The target was a DUF5329 domain-containing protein from Pseudomonadota.

Target sequence: MKKTLIATLAVALWSSGTAFATAPDATRTEVTRLLDAVEKSQCQFNRNGSWHDAKAARAHLQKKYDYLDKKKMLTNTESFIERGATGSSMSGDPYQMRCPGTAVVNSADWLKAELARVRK

Starting nanobody, numbered sequentially like the target: EVQLVESGGGVVQPGRSLRLSCAASGFDIILNSMHWVRQAPGKGLEWIGNIYFLDYIQYNPSLKSLVTISRDDSTNTLYLQMNSLRAEDTAIYYCAKRARSSGSIGNPGSLKYWGKGTLVTVSS

In silico complex, binder last:
Amino acid sequence: MKKTLIATLAVALWSSGTAFATAPDATRTEVTRLLDAVEKSQCQFNRNGSWHDAKAARAHLQKKYDYLDKKKMLTNTESFIERGATGSSMSGDPYQMRCPGTAVVNSADWLKAELARVRK
Amino acid sequence: EVQLVESGGGVVQPGRSLRLSCAASGFDIILNSMHWVRQAPGKGLEWIGNIYFLDYIQYNPSLKSLVTISRDDSTNTLYLQMNSLRAEDTAIYYCAKRARSSGSIGNPGSLKYWGKGTLVTVSS
């Protein structure tokens, strides 16, 4: 009975705390590092057929992060990439990047590679 | 599996308001472009509008003064508020979802997943 009450209270407290809390601190830190990498990348980013510079792309991804965080839809950094940075919900098209001297790639793949670098 | 179920239709008097609901399952509606479409008796499909990521909304210009689209992420439900209803608003009202592939925005023929519809009849 005491173990069940402790487990129930722990789950309730985590659920209550999660309901008021933003994304986990590790996720917030990793997304900040990804957005900084985007801003510093000198790459261009395609949204719905238009190419945007790195600063505009960073700002757009920040809006998506803030929205998903407010909706409590971020459990880890991978969930941010999947839900916020993979493609347009309006057109269904994948977001793409082109960087000086490289081929066009999907933004999600670029971000996953950058995440792996951040975690070293 | 994607499922969409409309409700809230029925017989209403002209000038009244009505709110339709679309309960969604199998996906998160806030990550997707969700659409309302209607079909009046003997007419083709008429796109009403959509709501997509960041809660941006687009309306058919001919209807935008008459309707409001919203959604509730906690219940995974899409809404259509209709005001000052007229006899010409009599139709089957559908909610619909685009596949992840791109398609023409505002074109009902590009929408892959549809509900069964809910009938709204505006009659004296």

All structures and binding outcomes described here were predicted by computation, and none came from an assay.

The first step introduced D28Y/F53M, and the variant looked like a far better binder in prediction than the starting design. Binder Y28 lay against target M73, as the aspartate had. Binder M53 kept the contacts with target K64 and Y67 and the backbone hydrogen bond to S89, but traded packing on L68 and G84 for S89. Elsewhere, binder R71 gained a hydrogen bond to target Y67, and binder R98 met target S91. The flexible methionine may have let the binder settle better, although neither substitution was tried alone. Both were carried forward in the new incumbent.

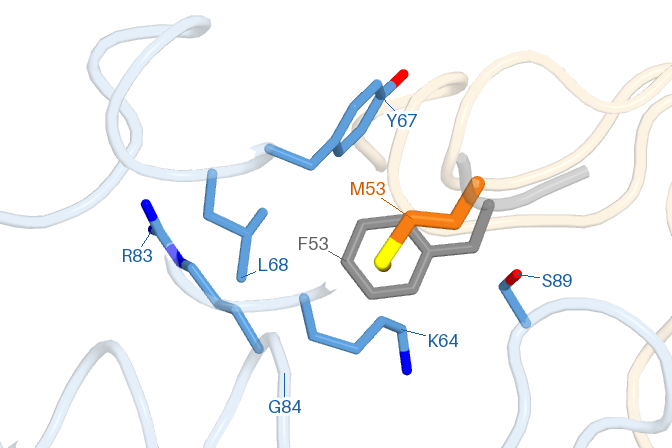
F53M is shown near target K64, Y67, L68 and S89, with the old side chain gray, the new one orange and target residues blue. Each close-up shows one of several predicted models, with close polar atoms joined by dashes; a bond that most other predictions lack is treated as absent in the text.

Computational scoring of L54I/D55A/S101E placed it far below the incumbent, with no reliable pose. Binder L54 had rested on target K63 and Y67, while binder D55 and S101 had hydrogen-bonded to target Y67 and D93, respectively. Alanine cannot make a side-chain hydrogen bond, and glutamate may have been repelled by D93.

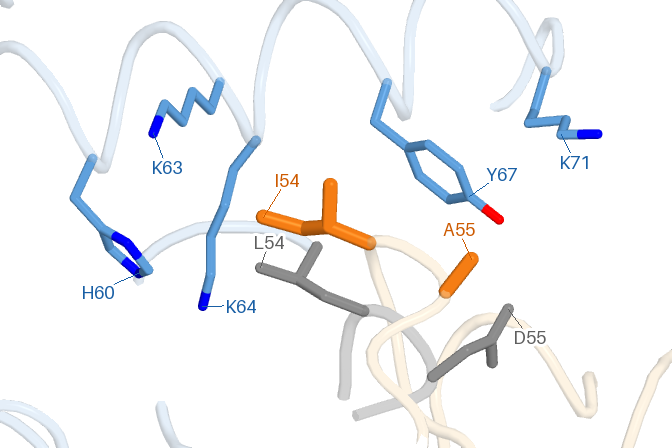
L54I and D55A are shown beside target K63, K64, Y67 and K71.

The binder with N32Y/S101G/I105P was expected to bind more avidly than the incumbent. Binder residue 32 still only grazed target S89, but CDR3 changed its contacts. G101 exchanged the serine's hydrogen bond to target D93 for a backbone-to-backbone bond with target G92, and residue 105 moved from target M90 to N46 and Q96. Binder G106 gained a backbone hydrogen bond to target D93, while binder P108 packed against target S91 and binder G109 bonded to its backbone. Glycine's freedom and proline's rigidity may together have shaped a complementary loop. All three substitutions joined the incumbent.

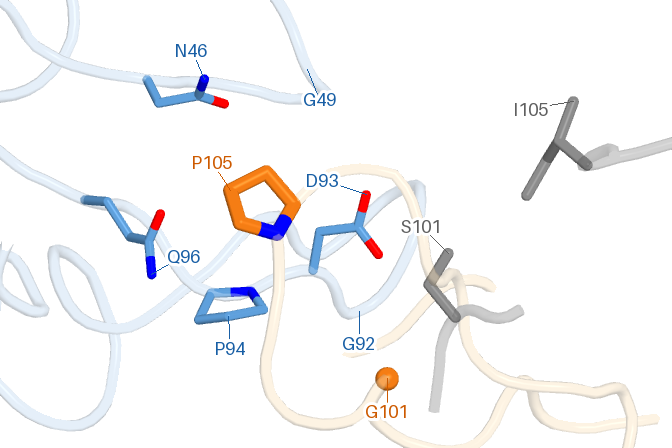
I105P and S101G are shown near target N46, G92, D93 and Q96, with the old binder laid onto the new pose.

The predicted effect of S33A/D55S/S104T on binding was negative. Binder A33 preserved the backbone bond to target S89 and the packing on M90, and binder residue 104 remained marginal. Binder S55, however, scarcely reached target Y67, and binder R71 came near the like charge of target K71. Losing the aspartate's hydrogen bond to Y67 was a plausible cause.

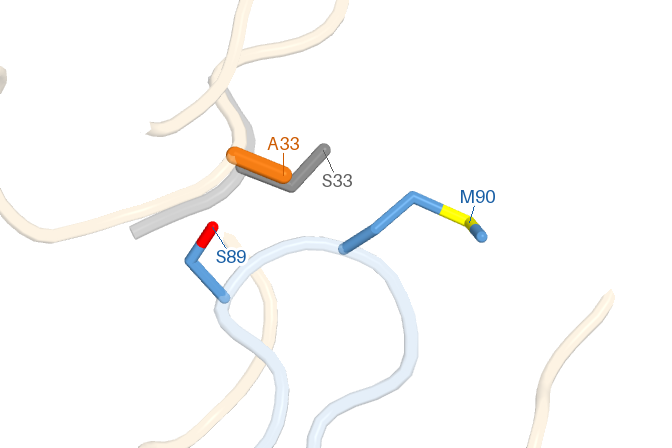
S33A is shown beside target S89 and M90.

Y28N/P105Y in the binder weakened modelled binding. Binder N28 still touched target M73, but binder Y105 left target N46 and Q96 for M90. The contacts of binder G106, P108 and G109 with target D93 and S91 disappeared, suggesting that proline had supported the neighbouring stretch of CDR3.

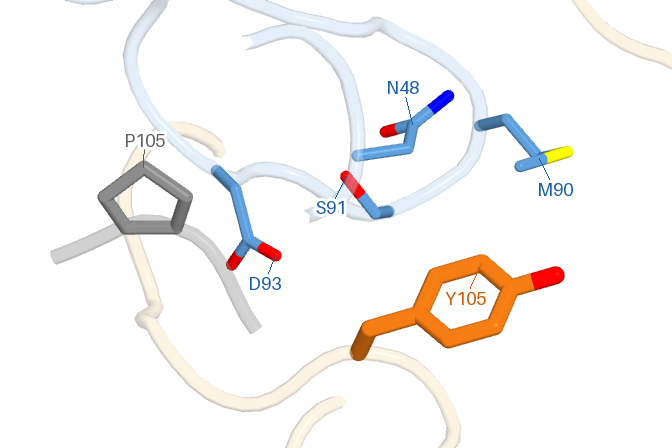
P105Y is shown near target M90, S91 and D93, with the old binder laid onto the new pose.

For Y32L/L54Y/R100K, the prediction in brief was much worse binding. Binder residues 32 and 100 stayed peripheral. Binder Y54 added packing and a hydrogen bond at target K64, but binder D55 stopped packing on target Y67. Binder M53 lost its bond to target S89 and its contact with target L68, which it reached in the incumbent. The larger ring may have gained its contacts by displacing its neighbours.

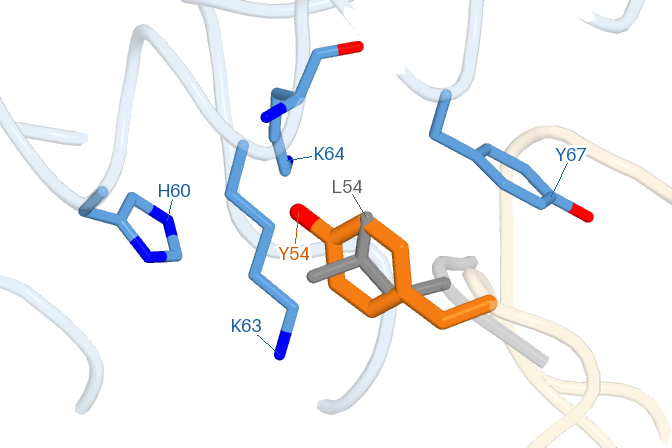
L54Y is shown beside target H60, K63, K64 and Y67.

The Y52K/M53N variant looked far worse than the incumbent in predicted binding, and its placement was uncertain. Binder Y52 had covered target S89 and M90, and binder M53 had lain among target K64, Y67, L68 and S89. Charged and polar replacements probably suited this packing poorly.

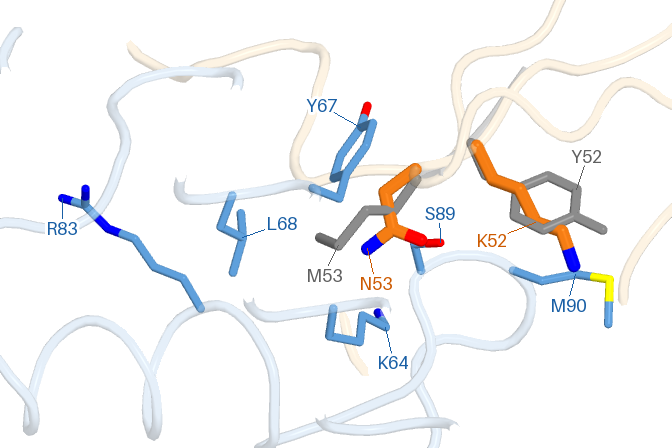
M53N and Y52K are shown near target Y67, L68, S89 and M90.

Scoring of Y32T/M53S/P105L put its computed binding far below the incumbent's. Binder residue 32 again only brushed target S89. Binder S53 kept the backbone bond to S89 but none of methionine's packing. Binder L105 shifted to target M90 and S91, and the contacts of binder G106, P108 and G109 vanished, as they had with tyrosine at 105. Both CDR2 and CDR3 thus gave up contacts, and either loss could have mattered.

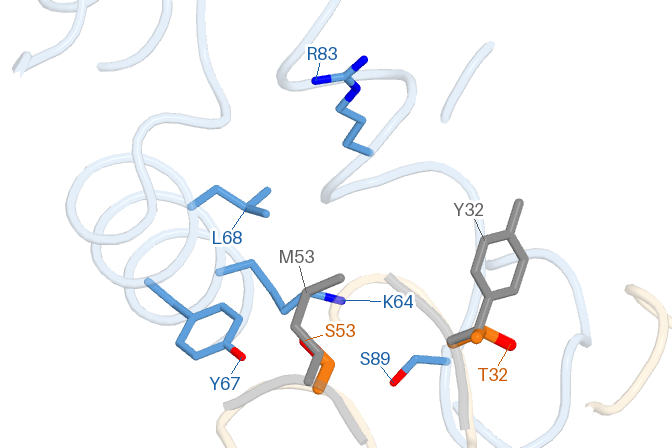
M53S and Y32T are shown near target K64, Y67, L68 and S89.

The binder with Y52P/L54N was expected to bind much less avidly than the incumbent, and no dependable pose emerged. Proline removed the ring that had rested on target S89 and M90 and may have distorted CDR2. Asparagine put a polar amide where leucine had met target K63 and Y67.

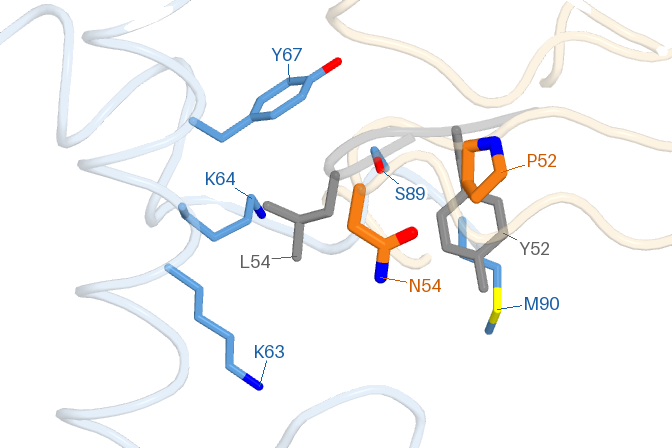
L54N and Y52P are shown near target K63, Y67, S89 and M90, with the variant laid onto the earlier design's pose.

The computed effect of Y28G/R100H/G109N on binding was strongly negative. Binder G28 no longer held target M73, binder N109 lost the backbone bond to target S91, and binder residue 100 still only skimmed target G92. The pose shifted, and binder P105 and G106 lost their contacts too. Position 109 may have needed glycine's small size or backbone freedom.

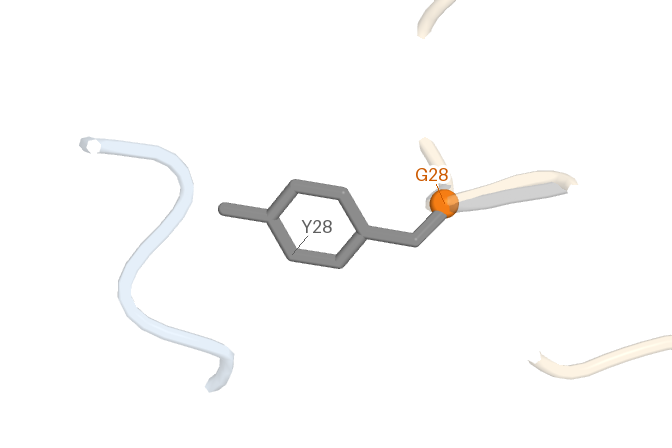
Y28G is shown with the old binder laid onto the new pose and no target residue near enough to draw.

Y28W/L54W in the binder greatly weakened predicted binding. Binder W28 retained target M73, binder W54 added target K64, and binder I30 reached target Y67. Yet packing was lost between binder M53, D55 and D73 and target L68, Y67 and K71, respectively. As with tyrosine, a bulky ring at 54 appeared to unsettle the fit along the target helix.

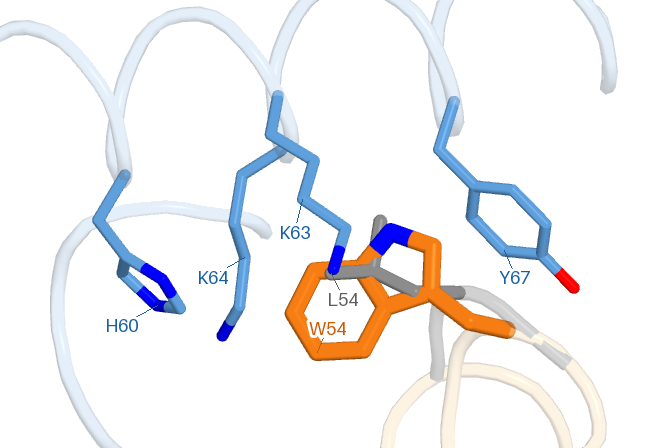
L54W is shown beside target H60, K63, K64 and Y67.

For Y28K/R98P, the forecast was much poorer binding. Binder K28 still met target M73, but binder P98 lost arginine's hydrogen bond to the target M90 backbone and its packing on S91. In the shifted pose, binder R100 gained a salt bridge to target D93, among other new bonds, while binder S33 left target S89 and M90. The gains apparently did not compensate.

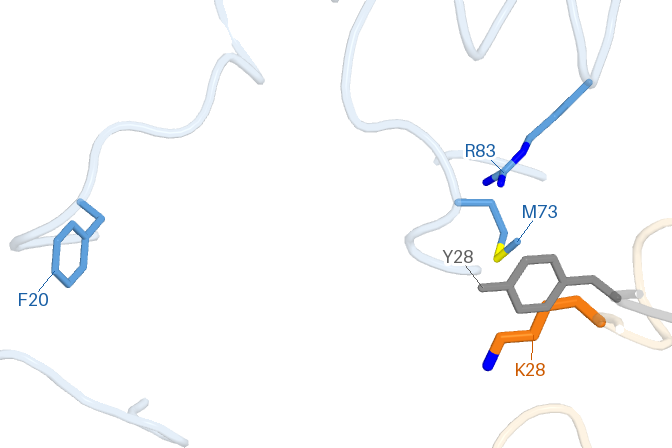
Y28K is shown near target F20, M73 and R83.

The L31T/S33H/G109H variant looked like a far weaker binder than the incumbent when modelled, and could not be placed with confidence. Binder L31 had packed against target M73 and R83, while binder S33 and G109 had bonded backbone to backbone with target S89 and S91. Such close approaches probably left little room for histidine.

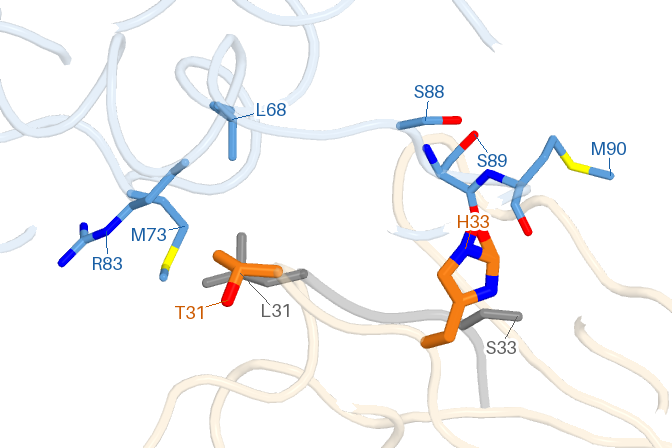
S33H and L31T are shown near target M73, R83, S89 and M90.

Computational scoring ranked M53L/P108A below the incumbent. Binder L53 kept target K64, Y67 and the backbone bond to S89, but no longer packed on L68 or S89. Binder A108 lost target S91, and binder P105 came away from target N46 and Q96. Branched leucine seemed an imperfect substitute for methionine, though removing the proline could equally have explained the result.

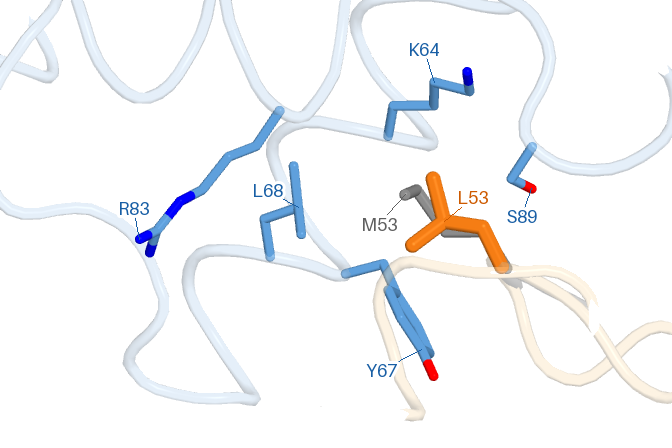
M53L is shown beside target K64, Y67, L68 and S89.

The binder with M53W/P108Q was predicted to bind far less avidly than the incumbent, and it yielded no trustworthy pose. Tryptophan may have been too large for methionine's place between the target helix and S89, while glutamine removed the proline ring that had rested on target S91.

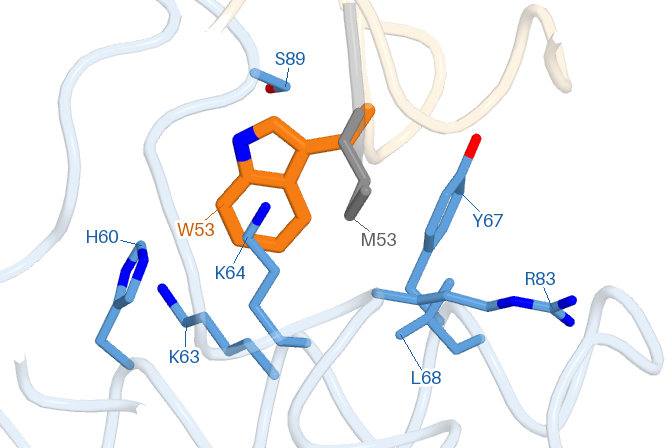
M53W is shown near target K64, Y67, L68, R83 and S89.

The modelled effect of M53Q/D55R on binding was sharply negative, and the pose was unresolved. Glutamine resembles methionine in length but would have brought a polar tip toward target L68. Arginine replaced the hydrogen-bond partner of target Y67 with a positive charge, probably unwelcome beside a helix bearing K63, K64 and K71.

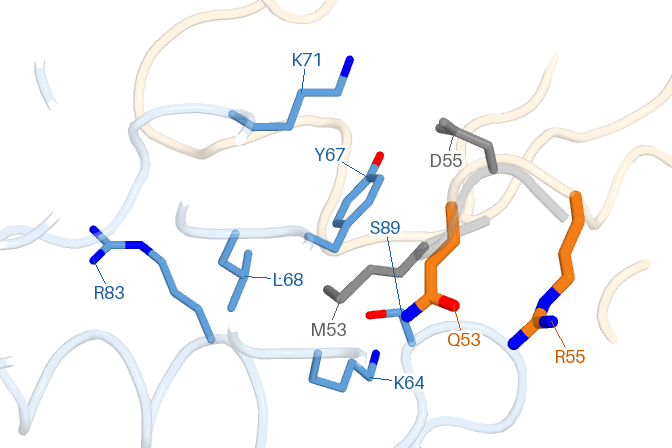
M53Q and D55R are shown near target K64, Y67, L68 and K71.

R98F/P108K in the binder reduced predicted binding. Binder F98 still packed against target S91 but lacked the hydrogen bond to the M90 backbone, and binder K108 left S91 and only grazed target D93. Binder S33, Y52 and G101 also lost contacts with this target loop, suggesting a broader loosening that new contacts from binder R100 to target G92 did not offset.

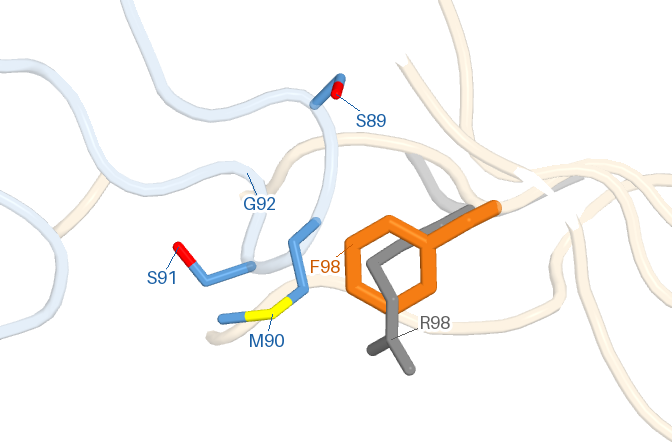
R98F is shown beside target S89, M90, S91 and G92.

For I30Q/S33F, the expectation in short was much worse binding, and no convincing pose was found. Binder I30 had offered a nonpolar surface to target K71 and M73, which glutamine would have matched poorly. Phenylalanine at binder position 33, like histidine, may have crowded the backbone pairing with target S89.

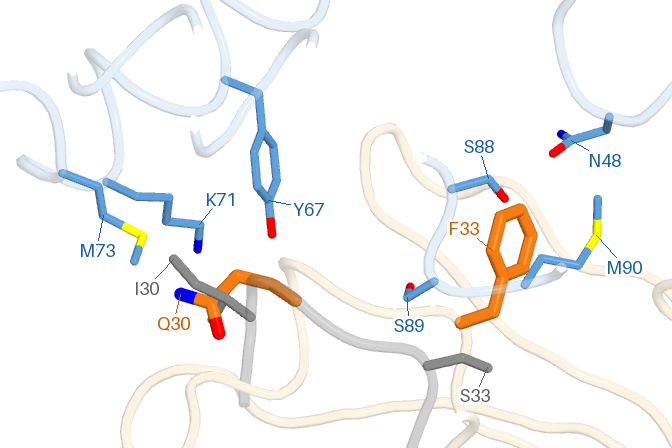
S33F and I30Q are shown near target K71, M73, S89 and M90.

The best design overall was therefore the incumbent from the third step, carrying D28Y/N32Y/F53M/S101G/I105P. Its predicted binding was far better than that of the starting nanobody, and its interface was modelled with moderate confidence.

Final sequence: EVQLVESGGGVVQPGRSLRLSCAASGFYIILYSMHWVRQAPGKGLEWIGNIYMLDYIQYNPSLKSLVTISRDDSTNTLYLQMNSLRAEDTAIYYCAKRARGSGSPGNPGSLKYWGKGTLVTVSS

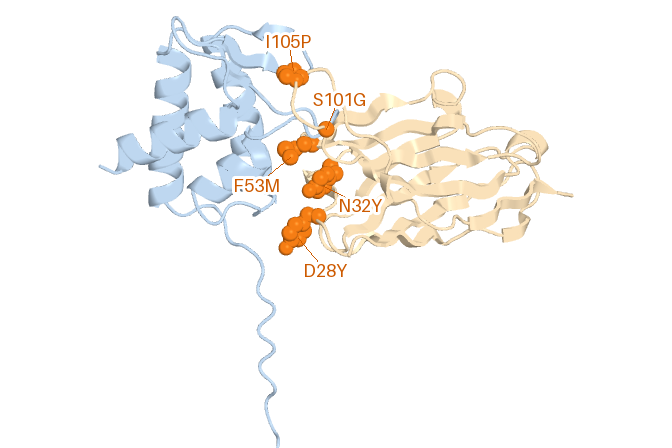
The whole final complex is shown with the target pale blue, the binder pale orange and side chains that differ from the start as orange spheres.

The predictions favored a binder that engaged both the target helix around Y67 and the target loop from S89 to D93. Because substitutions always came in groups, the preferences at individual positions remained inferences. Against the helix, the favored binder residues were a flexible, nonpolar methionine at 53, a moderately sized leucine at 54 and a hydrogen-bonding aspartate at 55. The binder framework assisted, with R71 bonded to target Y67 and D73 salt-bridged to target K71. Nearby, binder Y28, I30 and L31 gave target M73 aromatic and aliphatic cover.

Along the target loop, the predictions favored close backbone hydrogen bonding, with a small serine at binder position 33 and glycines at 101, 106 and 109. Binder Y52 supplied a ring against target M90, binder R98 donated a hydrogen bond to that residue's backbone, and binder prolines 105 and 108 packed on the target while probably holding CDR3 in shape. The predictions disfavored binders with bulky residues at 33, 54 or 109, polar residues or tryptophan at 53, positive charge at 55, or replacement of either proline. Extra contacts did not improve predicted binding when they came at the expense of this arrangement.